# Recognition of the Exosporium Leader Peptide by a Nanobody

The starting design was a 126-residue nanobody directed against the exosporium leader peptide from Bacillaceae.

Target sequence: MVTVKSFSFNEAAIGSFSLPLTLPAGQEFFLTSIIASNIAPGDQLKFDGTIGWSVNAVLPGLAELIIRIRRGSSTGPVVFETSDNLFLSVNLGGSLLGNITTSVNHAEIAQVGTPTSETYFLTARFQNLLNIGTTSIVGPVHFSGTVYGP

Starting nanobody: QVQLVESGGGLVQAGGSLRLSCAASGRTDSLKAMGWFRQAQGKEREFVATIFLSEGNTYYTNSVKGRFTISRDDATNTVYLQMNSLKPEDTAIYYCAARRSDSVLGQRLREEYDYWGQGTQVTVSS

Residues are numbered sequentially along each chain, without an antibody numbering scheme. All structures and outcomes described here are model predictions, and none has been tested by experiment.

The nanobody sat against a loop and strand of the target, mainly through CDR3. Its Val104 touched target Leu21, Phe29 and Leu31 and made a backbone-to-backbone hydrogen bond with target Phe30, against which Ser103 rested. Leu105 lay on target Ser18, Leu19, Leu31 and Val141, while Arg108 hydrogen-bonded to the target backbone at Phe17, Ser18 and Pro20. Asp102 bonded to target Ser74. In CDR2, Asn57 bonded to target Gln27 and Tyr59 covered target Leu21 and Leu23; framework Phe47 met target Phe17.

Each step was made on, and compared with, the best design so far, called the incumbent.

## 1. Q107M

Relative to the starting design, Q107M in CDR3 made the nanobody a better predicted binder. Glutamine had only grazed target Leu21, whereas methionine settled against it, probably because a flexible, nonpolar chain suits a leucine surface better than an amide does. Binder Ser103 also gained a hydrogen bond to the backbone of target Leu31, although Leu105 lost one to target Ser18. Met107 was carried forward.

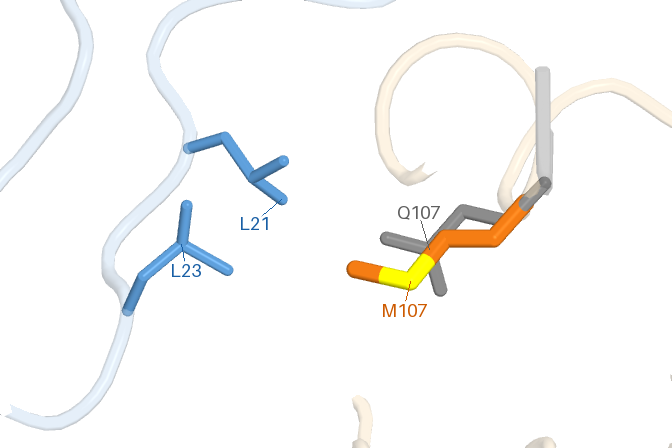
Q107M beside target Leu21 and Leu23, with the old side chain gray, the new one orange and target residues blue. Only one of the repeated predictions is pictured each time, with dashes for its possible hydrogen bonds; the discussion ignores those that don't recur across predictions.

## 2. R108Y

With R108Y, the nanobody was expected to bind much less tightly. Arginine had hydrogen-bonded to the target backbone at Ser18 and Pro20. Tyrosine lay against target Phe17, Ser18 and Leu21 but made neither bond. A guanidinium group can donate to several backbone carbonyls at once, and extra packing apparently could not replace it. Arg108 stayed.

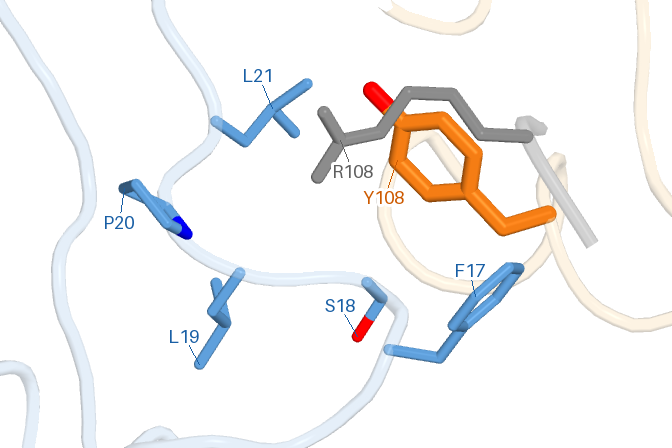
R108Y beside the target loop from Phe17 to Leu21.

## 3. L105F and R108Y

Together, L105F and R108Y severely compromised predicted affinity. Leu105 had fitted against target Leu31 and Val141, but the variant had no reliable docked position, so its contacts could not be read. Since R108Y was damaging alone, the effect of Phe105 remained unknown. Both were discarded.

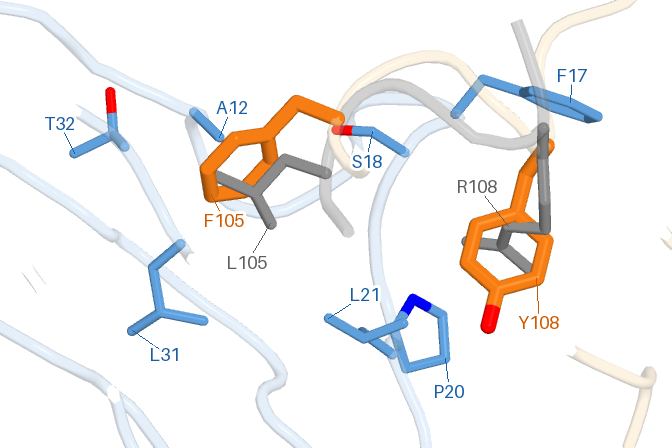
L105F and R108Y near target Phe17, Ser18, Leu21 and Leu31.

## 4. D102G and R108W

On introducing D102G and R108W, computed affinity fell sharply, and no convincing complex emerged. Glycine removed the side chain that had touched target Phe30 and bonded to target Ser74, while tryptophan removed the guanidinium that had held the target loop. Either loss could have mattered, and the incumbent stood.

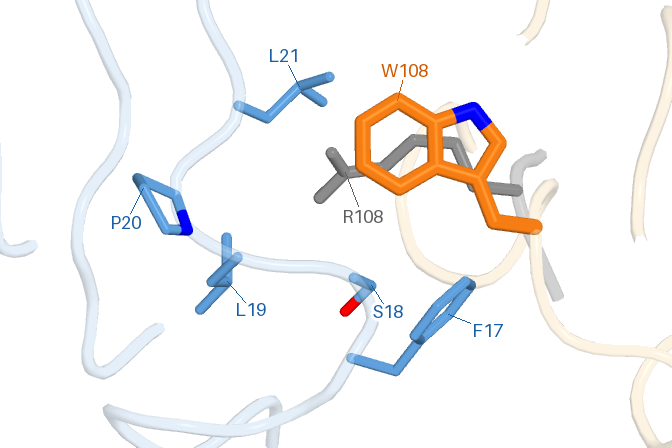
R108W beside target Phe17 through Leu21.

## 5. N57Q and V104I

Predicted binding under N57Q and V104I was impaired. Gln57 touched target Gln27, as asparagine had. Ile104 kept valine's contacts and added target Leu31, and Leu105 reached target Leu19, but Met107 came away from target Leu21. The extra carbon at 104 may have crowded its neighbor, though the mutations were not separated. Neither was kept.

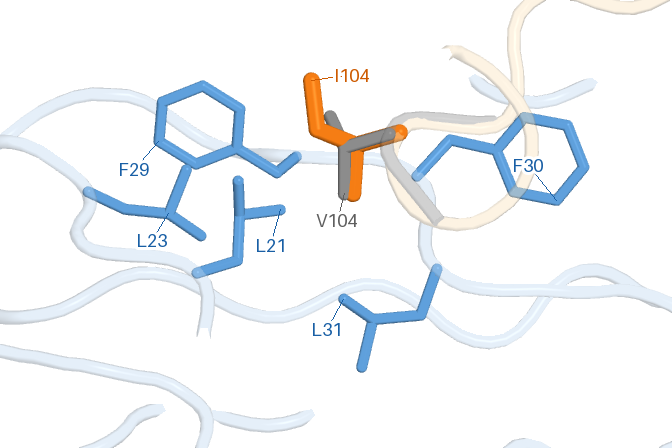
V104I among target Leu21, Leu23, Phe29, Phe30 and Leu31.

## 6. D102Q and R108L

Compared with the incumbent, D102Q with R108L gave a far poorer predicted binder. Gln102 preserved the contacts with target Phe30 and Ser74. Leu108 still touched target Leu21 but could not hydrogen-bond to the loop backbone. That loss was the likelier cause, although the altered charge at 102 could have contributed. The pair was dropped.

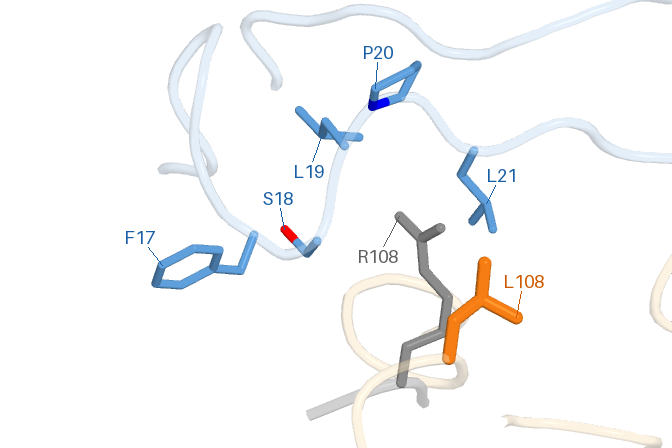
R108L against the target loop spanning Phe17 to Leu21.

## 7. V104K

With V104K, the nanobody was expected to bind far more weakly, and it could not be placed on the target with confidence. Valine had nestled among target Leu21, Leu23 and Phe29 while its backbone paired with target Phe30. Burying a long, charged side chain in so nonpolar a site was presumably too costly. Val104 remained.

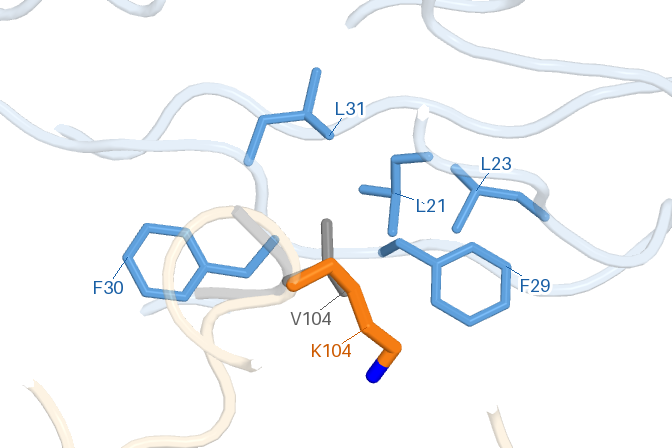
V104K amid target Leu21, Leu23, Phe29, Phe30 and Leu31.

## 8. L105W and L109F

The L105W and L109F mutations greatly reduced predicted affinity and left the binding mode uncertain. Leu105 had contacted target Leu31 and Val141, and Leu109 target Phe17 and Ser18. The larger rings may not have fitted, but neither could be blamed individually. Both leucines stayed.

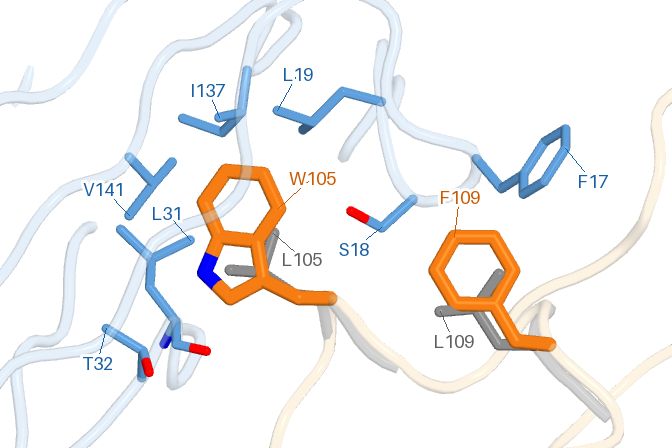
L105W and L109F, laid onto the earlier design's pose, near target Phe17, Ser18, Leu31 and Val141.

## 9. T58E and Y59M

When T58E and Y59M were introduced into CDR2, predicted affinity increased. Thr58 had made no steady contact, and glutamate only brushed target Gln27. Tyr59 had rested on target Leu23, whereas methionine also reached target Pro24 and Phe29, perhaps because it could bend where a ring could not. Binder Asn57 gained contact with target Phe29 and a hydrogen bond to the backbone of target Glu28, and Glu55 met target Thr75. Both mutations entered the incumbent.

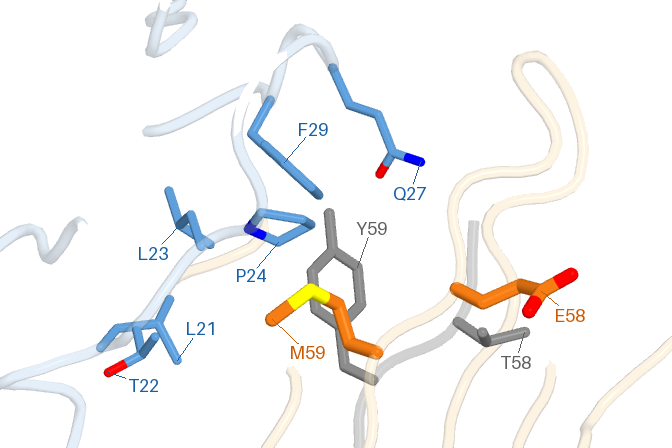
T58E and Y59M near target Leu23, Pro24, Gln27 and Phe29.

## 10. L105P and L109T

Modelled binding under L105P and L109T was badly impaired, with no dependable complex to inspect. The leucines had touched target Leu31 and Val141, and target Phe17, respectively. Proline shortens the side chain and constrains the backbone, which could have disturbed the pairing of adjacent Val104, but a role for Thr109 was not excluded. Neither was retained.

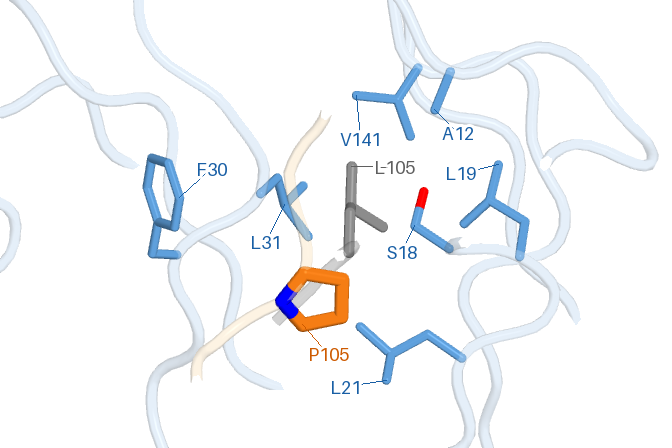
L105P near target Leu19, Leu31 and Val141.

## 11. S103I and V104T

Relative to the incumbent, S103I and V104T made a much poorer predicted binder. Ile103 spread over target Phe30, Thr32 and Phe121 but lacked serine's hydrogen bond to the backbone of target Leu31. Thr104 lost its packing on target Leu21 and Phe29, and CDR2 lost contact with target Pro24 and Thr75. New hydrogen bonds from Thr104 and Leu105 to the target backbone evidently did not compensate. The incumbent was unchanged.

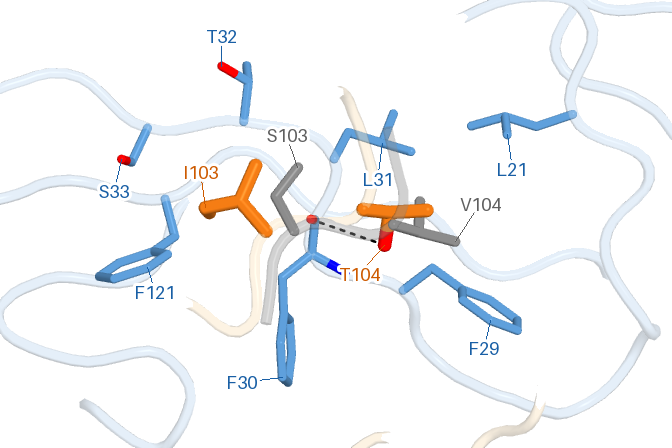
S103I and V104T near target Leu21, Phe29, Phe30, Thr32 and Phe121.

## 12. S103Y and V104I

With S103Y and V104I, the nanobody was expected to bind much less tightly. Both side chains touched more of the target, Tyr103 adding Leu31 and Thr32, and Ile104 adding Leu23 and Leu31. Yet serine's hydrogen bond disappeared, as did the bond between binder Asn57 and target Glu28. Added bulk in CDR3 may have shifted CDR2 out of place. The pair was rejected.

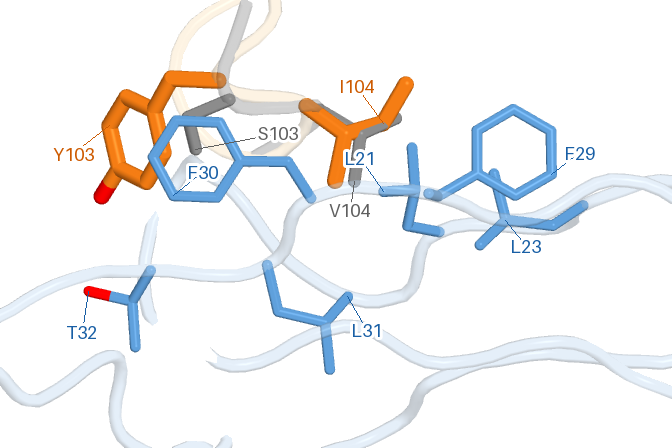
S103Y and V104I beside target Leu23, Phe30, Leu31 and Thr32.

## 13. N57D

The N57D mutation severely compromised predicted affinity. Asparagine had lain against target Gln27 and Phe29 and bonded to the backbone of target Glu28. Aspartate kept only glancing contact, and binder Glu55 left target Thr75. Although similar in shape, a carboxylate lacks the amide's hydrogen-bond donor, and its charge may have been repelled by target Glu28. Asn57 stayed.

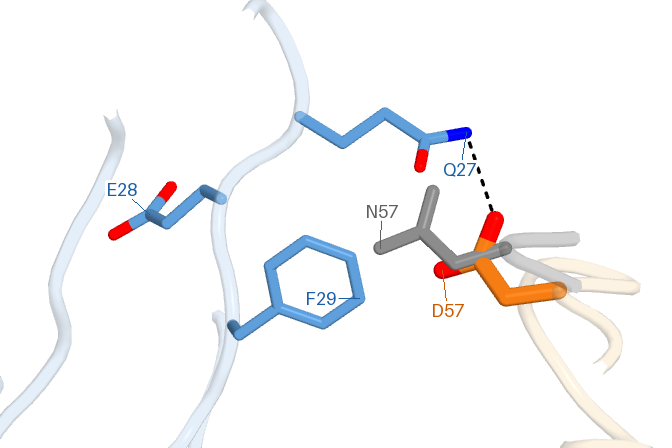
N57D beside target Gln27, Glu28 and Phe29.

## 14. E55Q and L109S

On introducing E55Q and L109S, computed affinity rose. Gln55 still touched target Thr75, Ser109 still touched target Phe17, and Arg108 gained packing on that same ring. These small differences did not clearly explain the result. Removing a negative charge near target Glu28 may have helped, as may the room freed beside Arg108. Both mutations were carried forward.

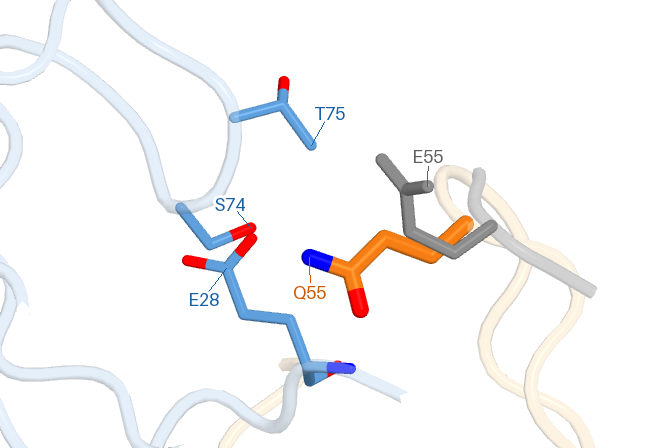
E55Q near target Glu28, Ser74 and Thr75.

## 15. M59Y and D102E

Predicted binding under M59Y and D102E was greatly impaired. Tyr59 touched target Leu23 and Pro24, but both it and Asn57 lost target Phe29. Glu102 kept the bond to target Ser74 and added contact with target Phe30, while Arg108 moved from target Phe17 toward Leu21, giving up a hydrogen bond. Neither mutation was kept.

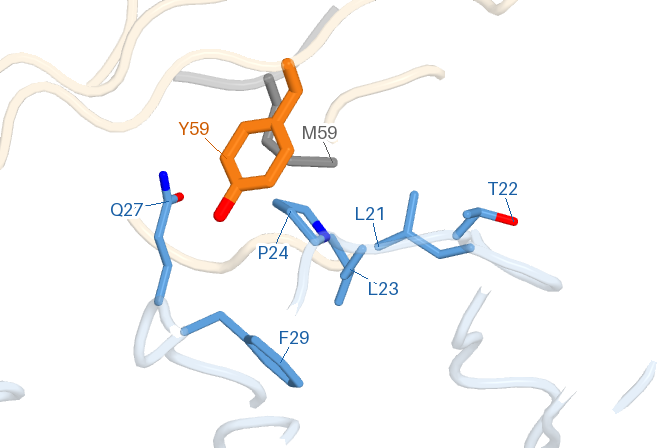
M59Y near target Leu23, Pro24 and Phe29.

## 16. M59Y

Alone, M59Y made the nanobody a poorer predicted binder than the incumbent. Positions 57 and 59 again lost target Phe29, supporting the idea that methionine had helped in step 9 by reaching that ring. The decline was smaller than in step 15, which suggested that D102E had added a penalty there. Met59 remained.

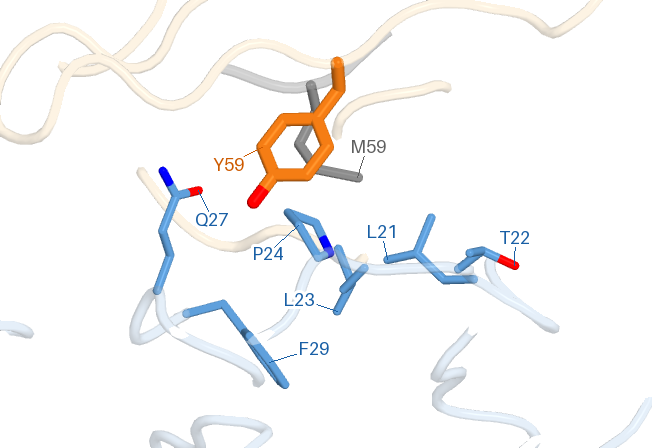
M59Y with target Leu21 through Pro24, Gln27 and Phe29.

## 17. M59Y and R108Y

With M59Y and R108Y, the nanobody was expected to bind far less tightly. Tyr59 again missed target Phe29, and Gln55 left target Thr75. Tyr108 touched target Leu21 and bonded to the backbone of target Thr22, apparently a poor exchange for arginine's bonds to target Phe17, Ser18 and Pro20. Each mutation had been unfavorable alone, and both were discarded.

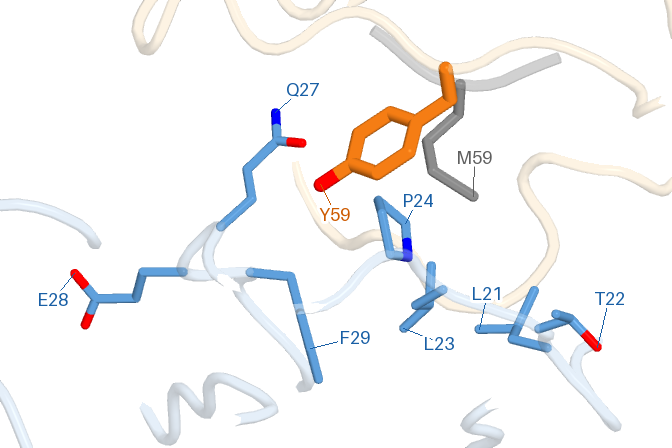
M59Y beside target Leu23, Pro24, Glu28 and Phe29.

## 18. Q55N and D102Y

The Q55N and D102Y mutations sharply lowered predicted affinity, and the variant had no trustworthy placement. Gln55 had touched target Thr75, and Asp102 had bonded to target Ser74. Shortening one side chain while enlarging the other may have disrupted contact with this loop, but their effects could not be separated. The incumbent stood.

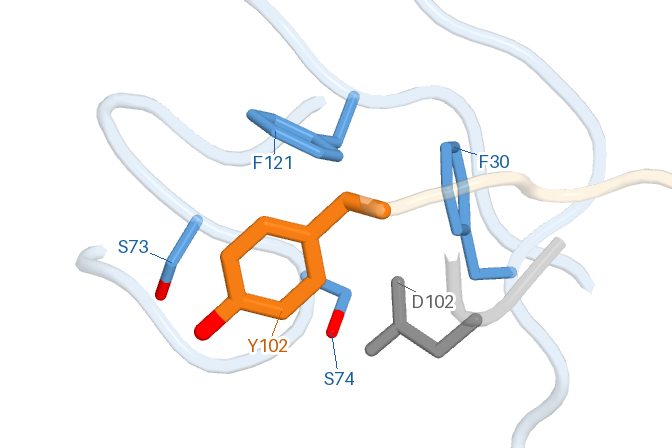
D102Y, laid onto the earlier design's pose, near target Phe30, Ser73, Ser74 and Phe121.

## What the target wants from a binder

The best design came from step 14 and carried E55Q, T58E, Y59M, Q107M and L109S. It was predicted to bind far better than the starting nanobody, through a confidently modelled interface.

Final nanobody: QVQLVESGGGLVQAGGSLRLSCAASGRTDSLKAMGWFRQAQGKEREFVATIFLSQGNEMYTNSVKGRFTISRDDATNTVYLQMNSLKPEDTAIYYCAARRSDSVLGMRSREEYDYWGQGTQVTVSS

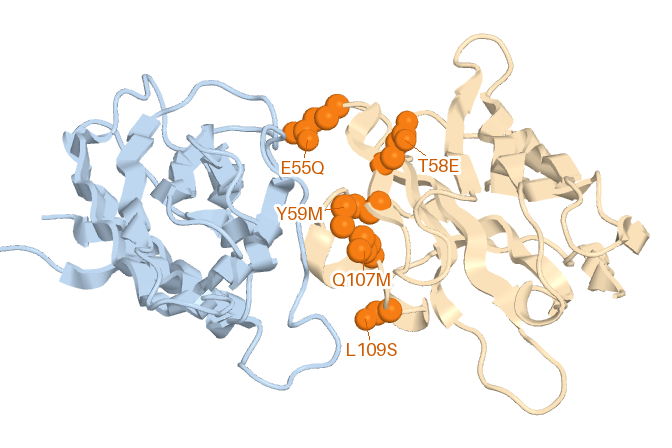
The final complex, with the target pale blue, the binder pale orange and side chains that differ from the start as orange spheres.

The predictions favored modest nonpolar side chains on the target's hydrophobic surface: Val104 on Leu21 and Phe29, Leu105 on Leu31 and Val141, Met107 on Leu21, and Met59 on Leu23, Pro24 and Phe29. Around them, they favored polar groups that bond to the target backbone: Arg108 at Phe17, Ser18 and Pro20, Ser103 at Leu31, and neutral Asn57 at Glu28. The short Asp102 suited target Ser74. Glu58, Gln55 and Ser109 came with predicted gains but were never tested singly.

The clearest changes to avoid were loss of Arg108, lysine at 104, aspartate at 57 and tyrosine at 59. Larger side chains at 102 through 105 also fared poorly, though mostly in combination. Extra contact brought no predicted benefit where it displaced hydrogen bonds to the target's backbone.